Side-chain replacements in a minibinder against an RCK N-terminal domain-containing protein

The binder covers an exposed strand, with its flanking helices and loops, near the C-terminal end of the target, an RCK N-terminal domain-containing protein from Halobacteria. The sequence shown may be one domain of that protein.

Target sequence: MNNDESQMFLIAGPDENDLAAELNDCGVDIIEINEIVTYESLEAAGLSTADTLVLTTMDDASAIPVAKEQNPAVRVVAYTSDSLPEFARGQTDLAIDPALLNATVVAEELAGL

Starting binder, 63 residues: NYSDGDYDIEAWIVKKRGKYRVKAEGSKNGEPPIPLVLAEADSYEEAEKLIPKVAERAVEILQ

Structure prediction before any mutation:
């Protein structure tokens, strides 16, 4: 049985850059939210125990305050070229533009490698 | 570093595992800064050339 501590990331939105696969290669457990992002879908995906929530589109930016309510310690990462809406700026811990950084490097950065 | 009347952007280079990452943080209207954008290059010189683009992208994210 593997007793190593591993991180758990939730990824909401389309994963056009295969970030989930790259994170998995770094030893991160991944849960993908392939439905509308709501309080209920975040809770069902395990947000309360997740280390990081990655949003690939700001269409789901309203999920940011919801995620912080469910897990105040969760790291929120905007992995998108979209602008951050004003209400999200104080609750987004990192914004990464996929056009500037390939998914392998992004996964290493997020995993702490 | 980049400063517009409405925006304050800082960018810097860190070396990690033989690569050079350009990081930025910034704020609009004097709000507390947040981390915004990353890029990576194979040499310090290449990373330096990315700084203006990273800073420009950081402003766009805050607009």

All structures and effects on binding are predicted by computation, and none is measured. Below, residues numbered up to 63 belong to the binder, and those from 81 upward to the target. The binder's third strand pairs with the target strand at Ala95. Each variant is compared with its parent, the best design so far.

I34W+A39I changes two third-strand residues: Ile34, which rests on target Arg89, and Ala39, which grazes Leu100 and Leu101. On this prediction, the pair would make binding weaker. No reliable bound arrangement emerges, so the new contacts are unknown. Added bulk may crowd the strand pairing, but neither replacement can be singled out.

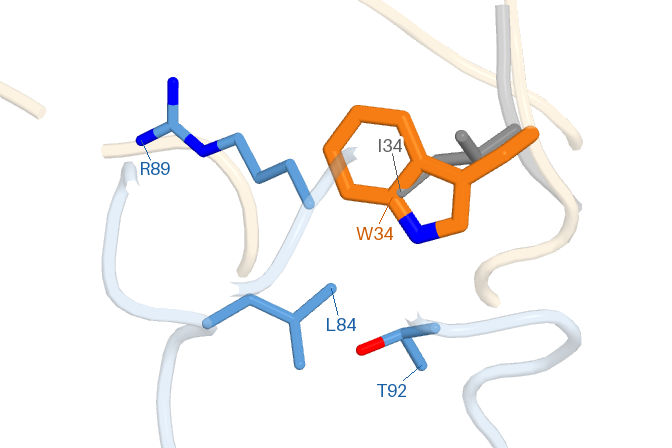
I34W, overlaid on the parent's pose, near Leu84, Arg89 and Thr92, with the old side chain gray, the new one orange and target residues blue. The close-ups each come from a single predicted structure, whose polar contacts are dashed; the discussion ignores those that don't recur across predictions.

E60T alters a helix residue whose backbone hydrogen-bonds to target Ser83. Against the parent, predicted binding is about equivalent, and the parent stays. Thr60 keeps the bond, presumably because a main-chain interaction does not need the glutamate side chain.

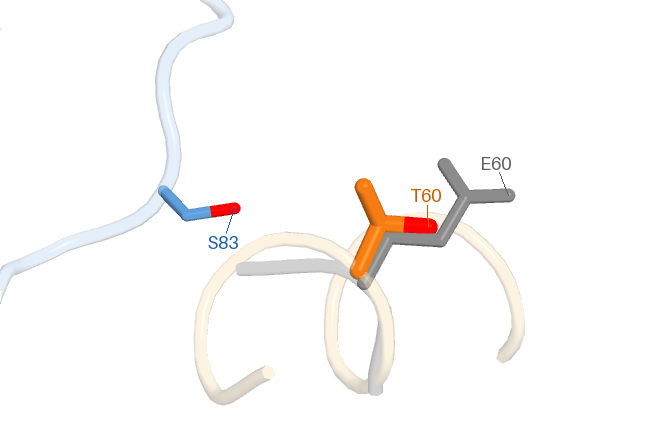
E60T beside target Ser83.

L36I moves the branch point of a third-strand side chain in light contact with target Leu84 and Ala95. Introduced into this binder, it is predicted to be roughly neutral and is not kept. Ile36 skims Leu94 and Ala95, while binder Arg17 gains a salt bridge to Glu108 without evident net benefit.

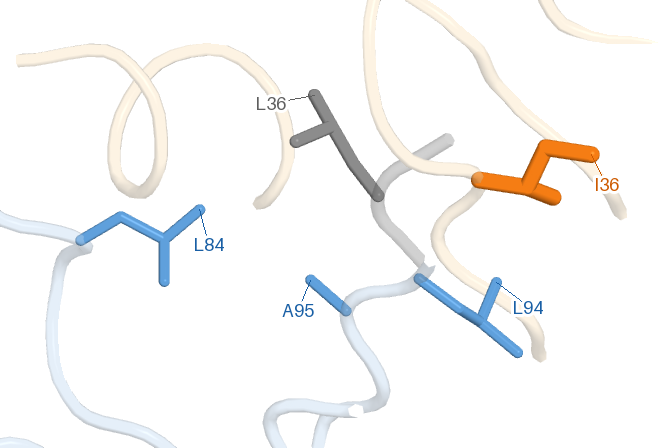
L36I with target Leu84, Leu94 and Ala95.

V37L lengthens a residue that pairs with the backbone of target Ala95 and lies against Asp97 and Leu100. In the calculation it appears to boost binding, and it enters the parent. Leu37 preserves the pairing but now meets Ile96, Leu101 and Glu109, suggesting that the longer side chain better reaches the target's nonpolar surface. Binder Arg21 and Leu36 gain packing on Val105 and Ala95, respectively, while Leu38 leaves Leu101 and Lys53 leaves Leu100.

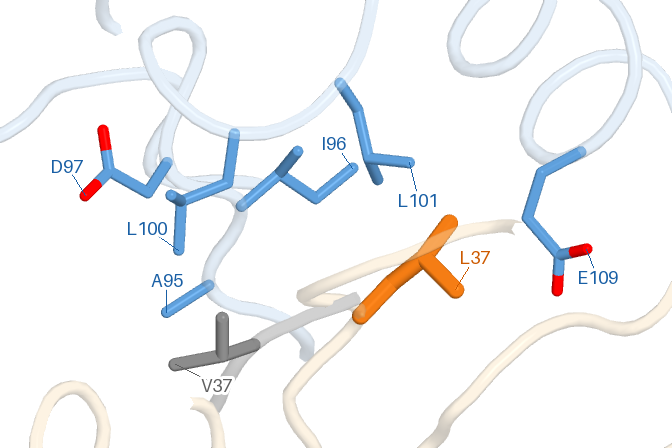
V37L among target Ala95, Ile96, Asp97, Leu100, Leu101 and Glu109.

E40N removes the charge from a third-strand residue touching target Val105. Its modelled influence on binding is essentially neutral, and Glu40 is retained. Asn40 contacts Leu101 as well as Val105, an addition apparently too small to matter.

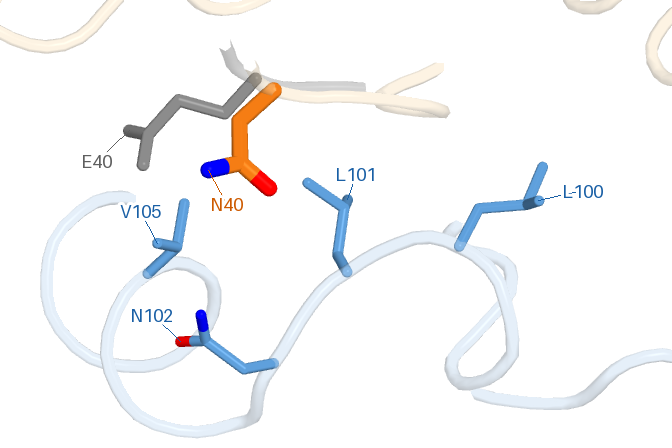
E40N near target Leu100, Leu101, Asn102 and Val105.

K23F replaces a second-strand lysine that forms a salt bridge with target Glu109. The predicted result is improved binding, and Phe23 is carried forward. Its ring lies against Glu109. Binder Arg17, Arg21 and Pro35 gain packing on Glu108, Glu109 and Leu94, respectively, although Lys16 loses a hydrogen bond to Leu113. Broader packing may outweigh the lost ion pair, especially as Arg21 can still balance the charge of Glu109.

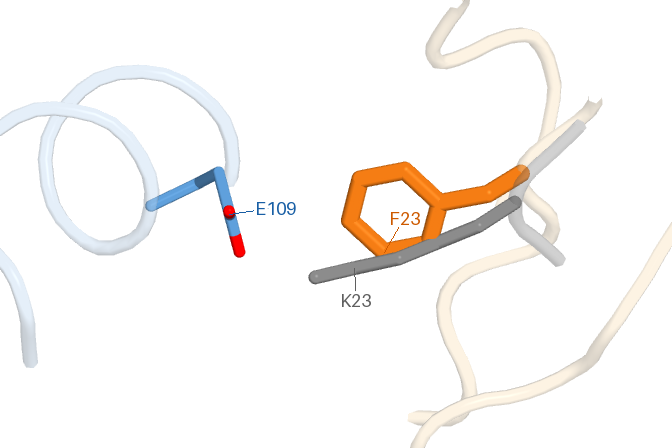
K23F beside target Glu109.

L38Y puts an aromatic ring where a third-strand leucine contacts target Leu100. On this prediction, binding would be much weaker, so Leu38 stays. The variant cannot be placed on the target with confidence. A rigid ring with a polar tip may fit poorly here, though no dependable contacts confirm this.

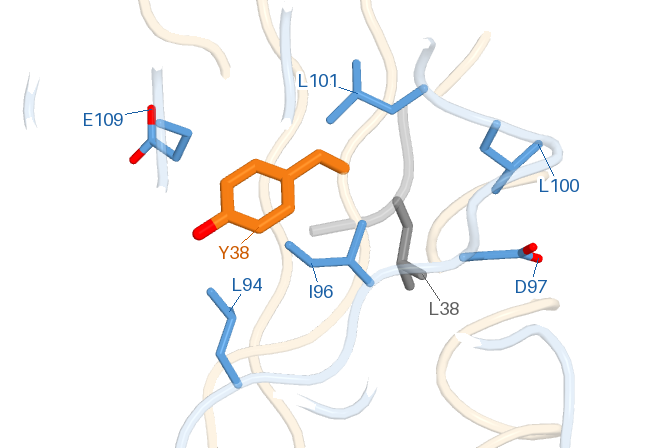
L38Y with target Leu94, Ile96, Asp97, Leu100, Leu101 and Glu109.

I34V shortens a side chain that, in the present parent, only brushes target Leu84, Arg89 and Thr92. Relative to the parent, computed binding is stronger, and the replacement is adopted. Val34 settles against Arg89. It keeps the beta branching that suits a strand, and its smaller size probably allows a closer approach.

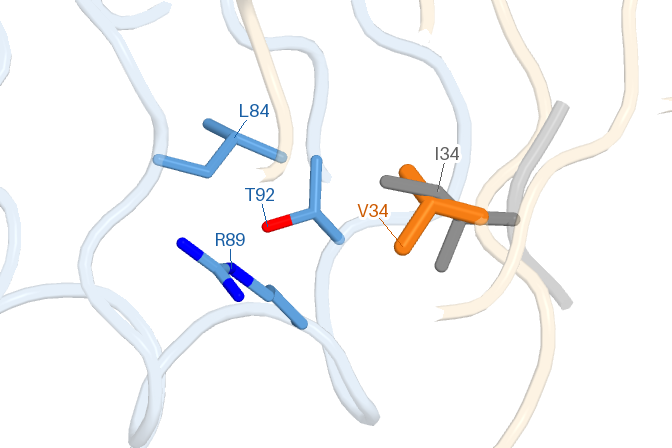
I34V near target Leu84, Arg89 and Thr92.

A39L+E60R alters the alanine at the edge of target Leu100 and Leu101 and the glutamate bonded through its backbone to Ser83. The pair is a large setback for predicted binding and is discarded. Leu39 still makes only marginal contact, and Arg60 loses the hydrogen bond. Binder Arg17 parts from Glu108 and Arg21 from Val105, while Glu31 and Pro32 gain packing on Glu86 and Gly90. This suggests an unfavorable shift of the binder, which either replacement could cause.

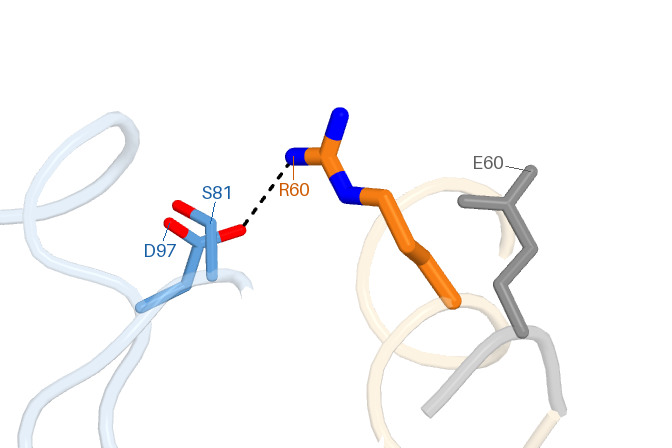
E60R with target Ser81 and Asp97.

E40T replaces a glutamate that now lies against target Leu101 and Val105 and hydrogen-bonds to the Asn102 backbone. In the model it appears to compromise binding, and the parent stands. Thr40 keeps the packing but not the bond, and binder Leu37 loses Ile96. Since asparagine is tolerated in an earlier parent, the missing bond or threonine's branching is a likelier cause than loss of charge.

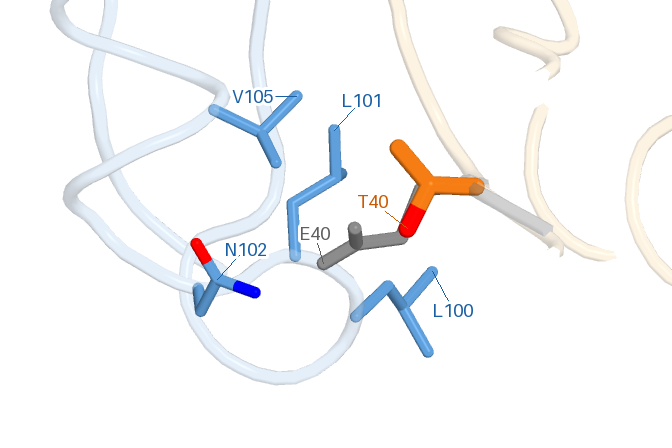
E40T near target Leu100, Leu101, Asn102 and Val105.

R17K+K28E changes a loop arginine that touches target Leu113 and forms a salt bridge with Glu108, and a lysine near the like charge of Arg89. Together they are predicted to disfavor binding strongly, and neither is kept. Glu28 makes a salt bridge with Arg89, but Lys17 holds only Leu113. Binder Pro35 also loses Leu94, and Glu40 its bond to Asn102. Arginine's reach to Glu108 may be worth more than the new ion pair, although the effects are not separated.

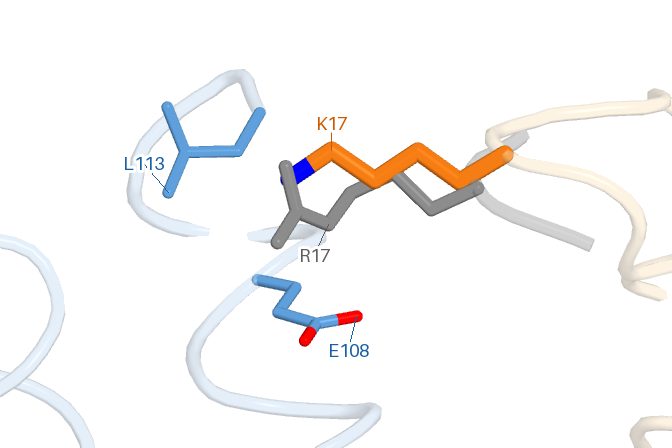
R17K with target Glu108 and Leu113.

R57K+E60I alters the helix, where Arg57 hydrogen-bonds to the target Ser81 backbone, pairs with Asp97 and touches Leu100, and Glu60 bonds to Ser83. The computed result is much poorer binding, leaving the parent unchanged. Lys57 keeps Asp97 and Leu100 but loses Ser81, whereas Ile60 retains its backbone bond. Binder Leu37 loses Ile96 and Glu40 its Asn102 bond, though Pro32 gains Gly90. Lysine plausibly cannot bridge two polar partners as a guanidinium group does, but Ile60 may also contribute.

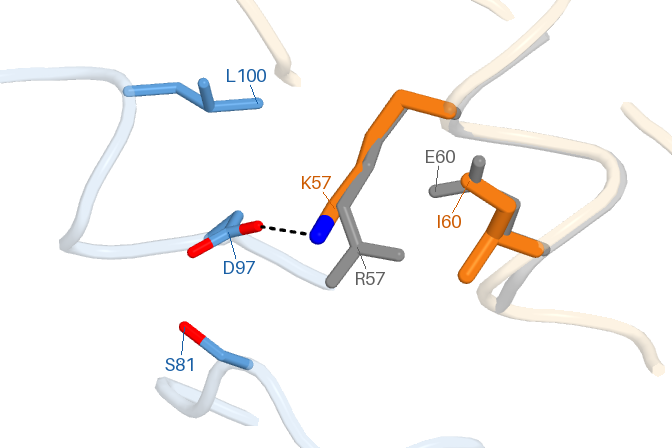
R57K+E60I with target Ser81, Asp97 and Leu100.

R21S+Q63W replaces an arginine that forms salt bridges with target Glu108 and Glu109, rests on Val105 and bonds to the Leu113 backbone, along with the terminal glutamine, whose backbone bonds to Arg89. On this prediction, binding would be far weaker, and the variant is dropped. Ser21 and Trp63 scarcely reach Val105 and Arg89, while binder Leu38 and Ile61 lose packing on Leu100 and Leu84. Removal of the arginine network is the likely, though not isolated, cause.

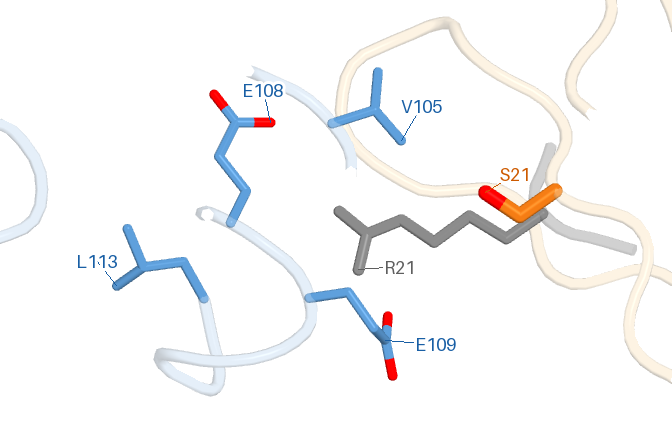
R21S among target Val105, Glu108, Glu109 and Leu113.

K16W+K19A removes two lysines: Lys16 contacts target Leu113 and bonds to its backbone, and Lys19 grazes Val105. Compared with the parent, predicted binding is much weaker, so both lysines stay. Trp16 preserves the Leu113 contacts, and Ala19 has no lasting partner. Binder Arg17 loses Glu108, and Glu40 loses Leu101. Shedding two positive charges near an acidic helix may account for the decline.

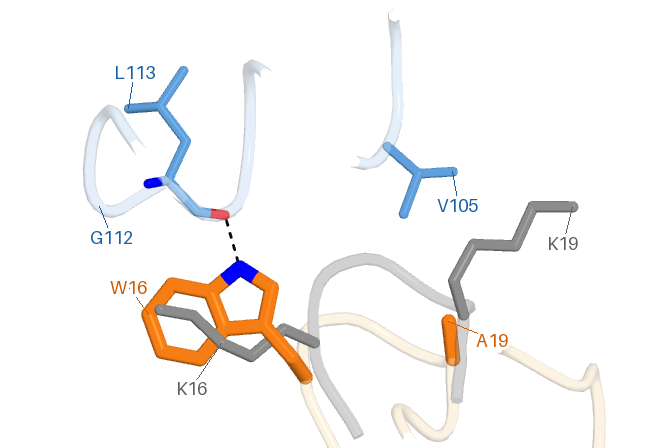
K16W+K19A with target Val105, Gly112 and Leu113.

A39W+E60H places rings at the alanine bordering target Leu100 and Leu101 and at the glutamate bonded to Ser83. In this binder the pair is a predicted setback and is not adopted. His60 keeps the backbone bond, and Trp39 adds no firm contact. Binder Arg17, Leu38 and Glu40 lose packing on Glu108, Leu100 and Leu101, respectively, so bulk at position 39 may unsettle its neighbors.

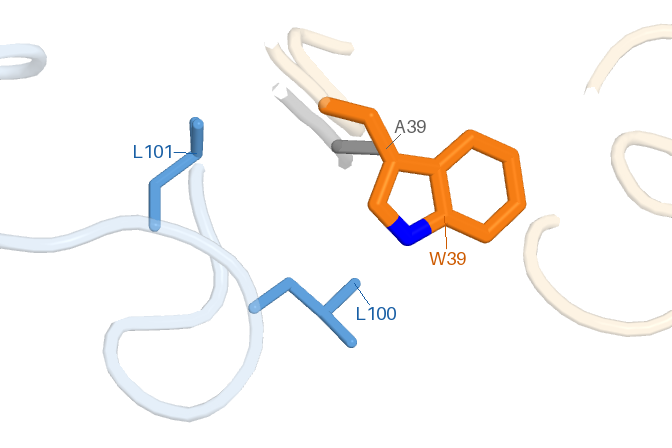
A39W beside target Leu100 and Leu101.

L36I recurs in a parent carrying V37L+K23F+I34V, where Leu36 sits against target Ala95. Here the calculation indicates severely compromised binding, and the parent is retained. Ile36 still meets Ala95, but binder Arg17 and Arg21 lose packing on Glu108 and Val105, and Lys28 moves away from Arg89. Given its earlier neutrality, beta branching here may be costly only once the surrounding strand has repacked.

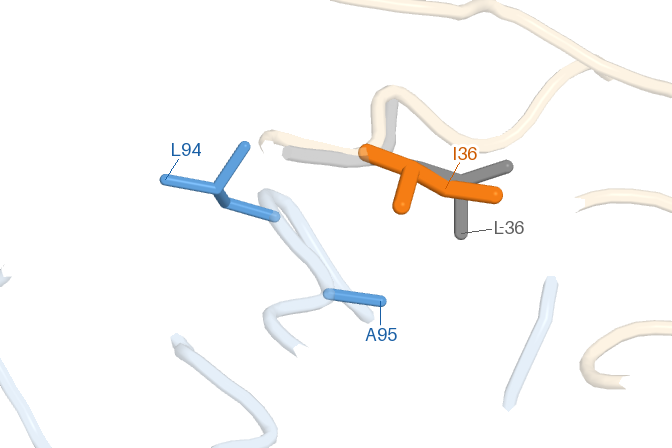
L36I with target Leu94 and Ala95.

L36M+A39G changes the leucine on target Ala95 and the alanine that skims Leu100 and Leu101. The combination is predicted to favor binding and becomes the parent. Both positions keep their contacts, while binder Pro35 loses Leu94 and Gln63 its bond to Arg89, so the contacts do not explain the gain. A flexible methionine, a smaller residue 39, or both may let the strand settle.

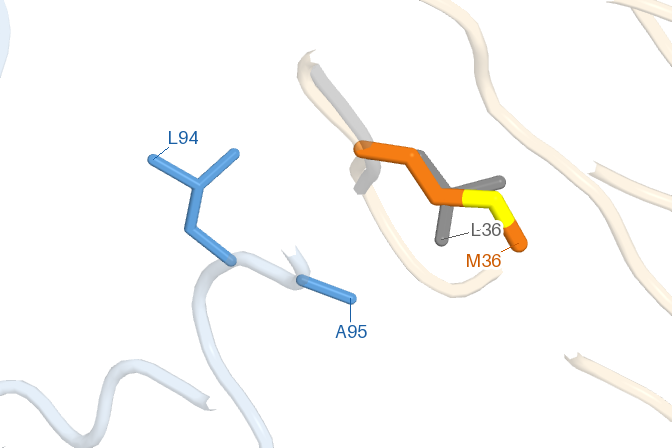
L36M with target Leu94 and Ala95.

G26A+P32K alters a second-strand glycine and a loop proline, neither in persistent contact with the target. The outcome is improved predicted binding, and both are kept. Lys32 lies against target Gly90 and hydrogen-bonds to its backbone, whereas Ala26 stays out of the interface. The new bond is a plausible reason, but alanine could also help by steadying the fold.

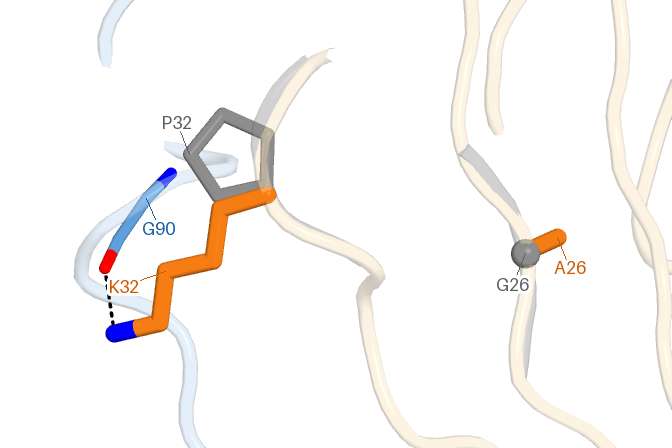
G26A+P32K with target Gly90.

The best design overall carries K23F+G26A+P32K+I34V+L36M+V37L+A39G and is predicted to bind far better than the starting binder, with a confidently modelled interface.

Final binder: NYSDGDYDIEAWIVKKRGKYRVFAEASKNGEKPVPMLLGEADSYEEAEKLIPKVAERAVEILQ

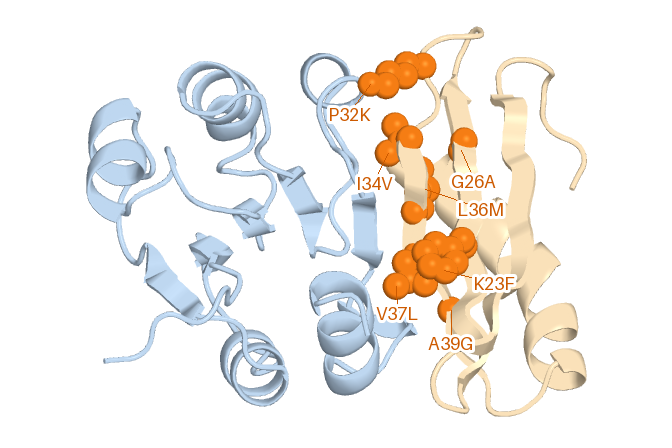
The final complex, with the target pale blue, the binder pale orange and side chains that differ from the start as orange spheres.

The predictions favor a binder that pairs with target Ala95 through the backbones of positions 35 and 37 and lines that strand with moderately sized nonpolar side chains: Val34 on Leu84 and Arg89, Leu37 toward Leu101, and Leu38 on Leu100. Glu40 adds a bond to the Asn102 backbone. Met36 with Gly39, and Ala26 with Lys32, are supported only as pairs.

On one flank, target Glu108, Glu109 and Leu113 appear to suit long basic side chains at binder positions 16, 17 and 21, with phenylalanine at 23. On the other, binder Arg57 links Ser81 and Asp97, while the backbone of residues 60 to 62 holds Ser83, Leu84 and Arg89. The predictions argue against tyrosine at 38, threonine at 40 and, in the repacked strand, isoleucine at 36. Less directly, because the evidence comes from paired replacements, they disfavor added bulk at 34 or 39, shortening the interface arginines even to lysine, and removing the lysines at 16 and 19.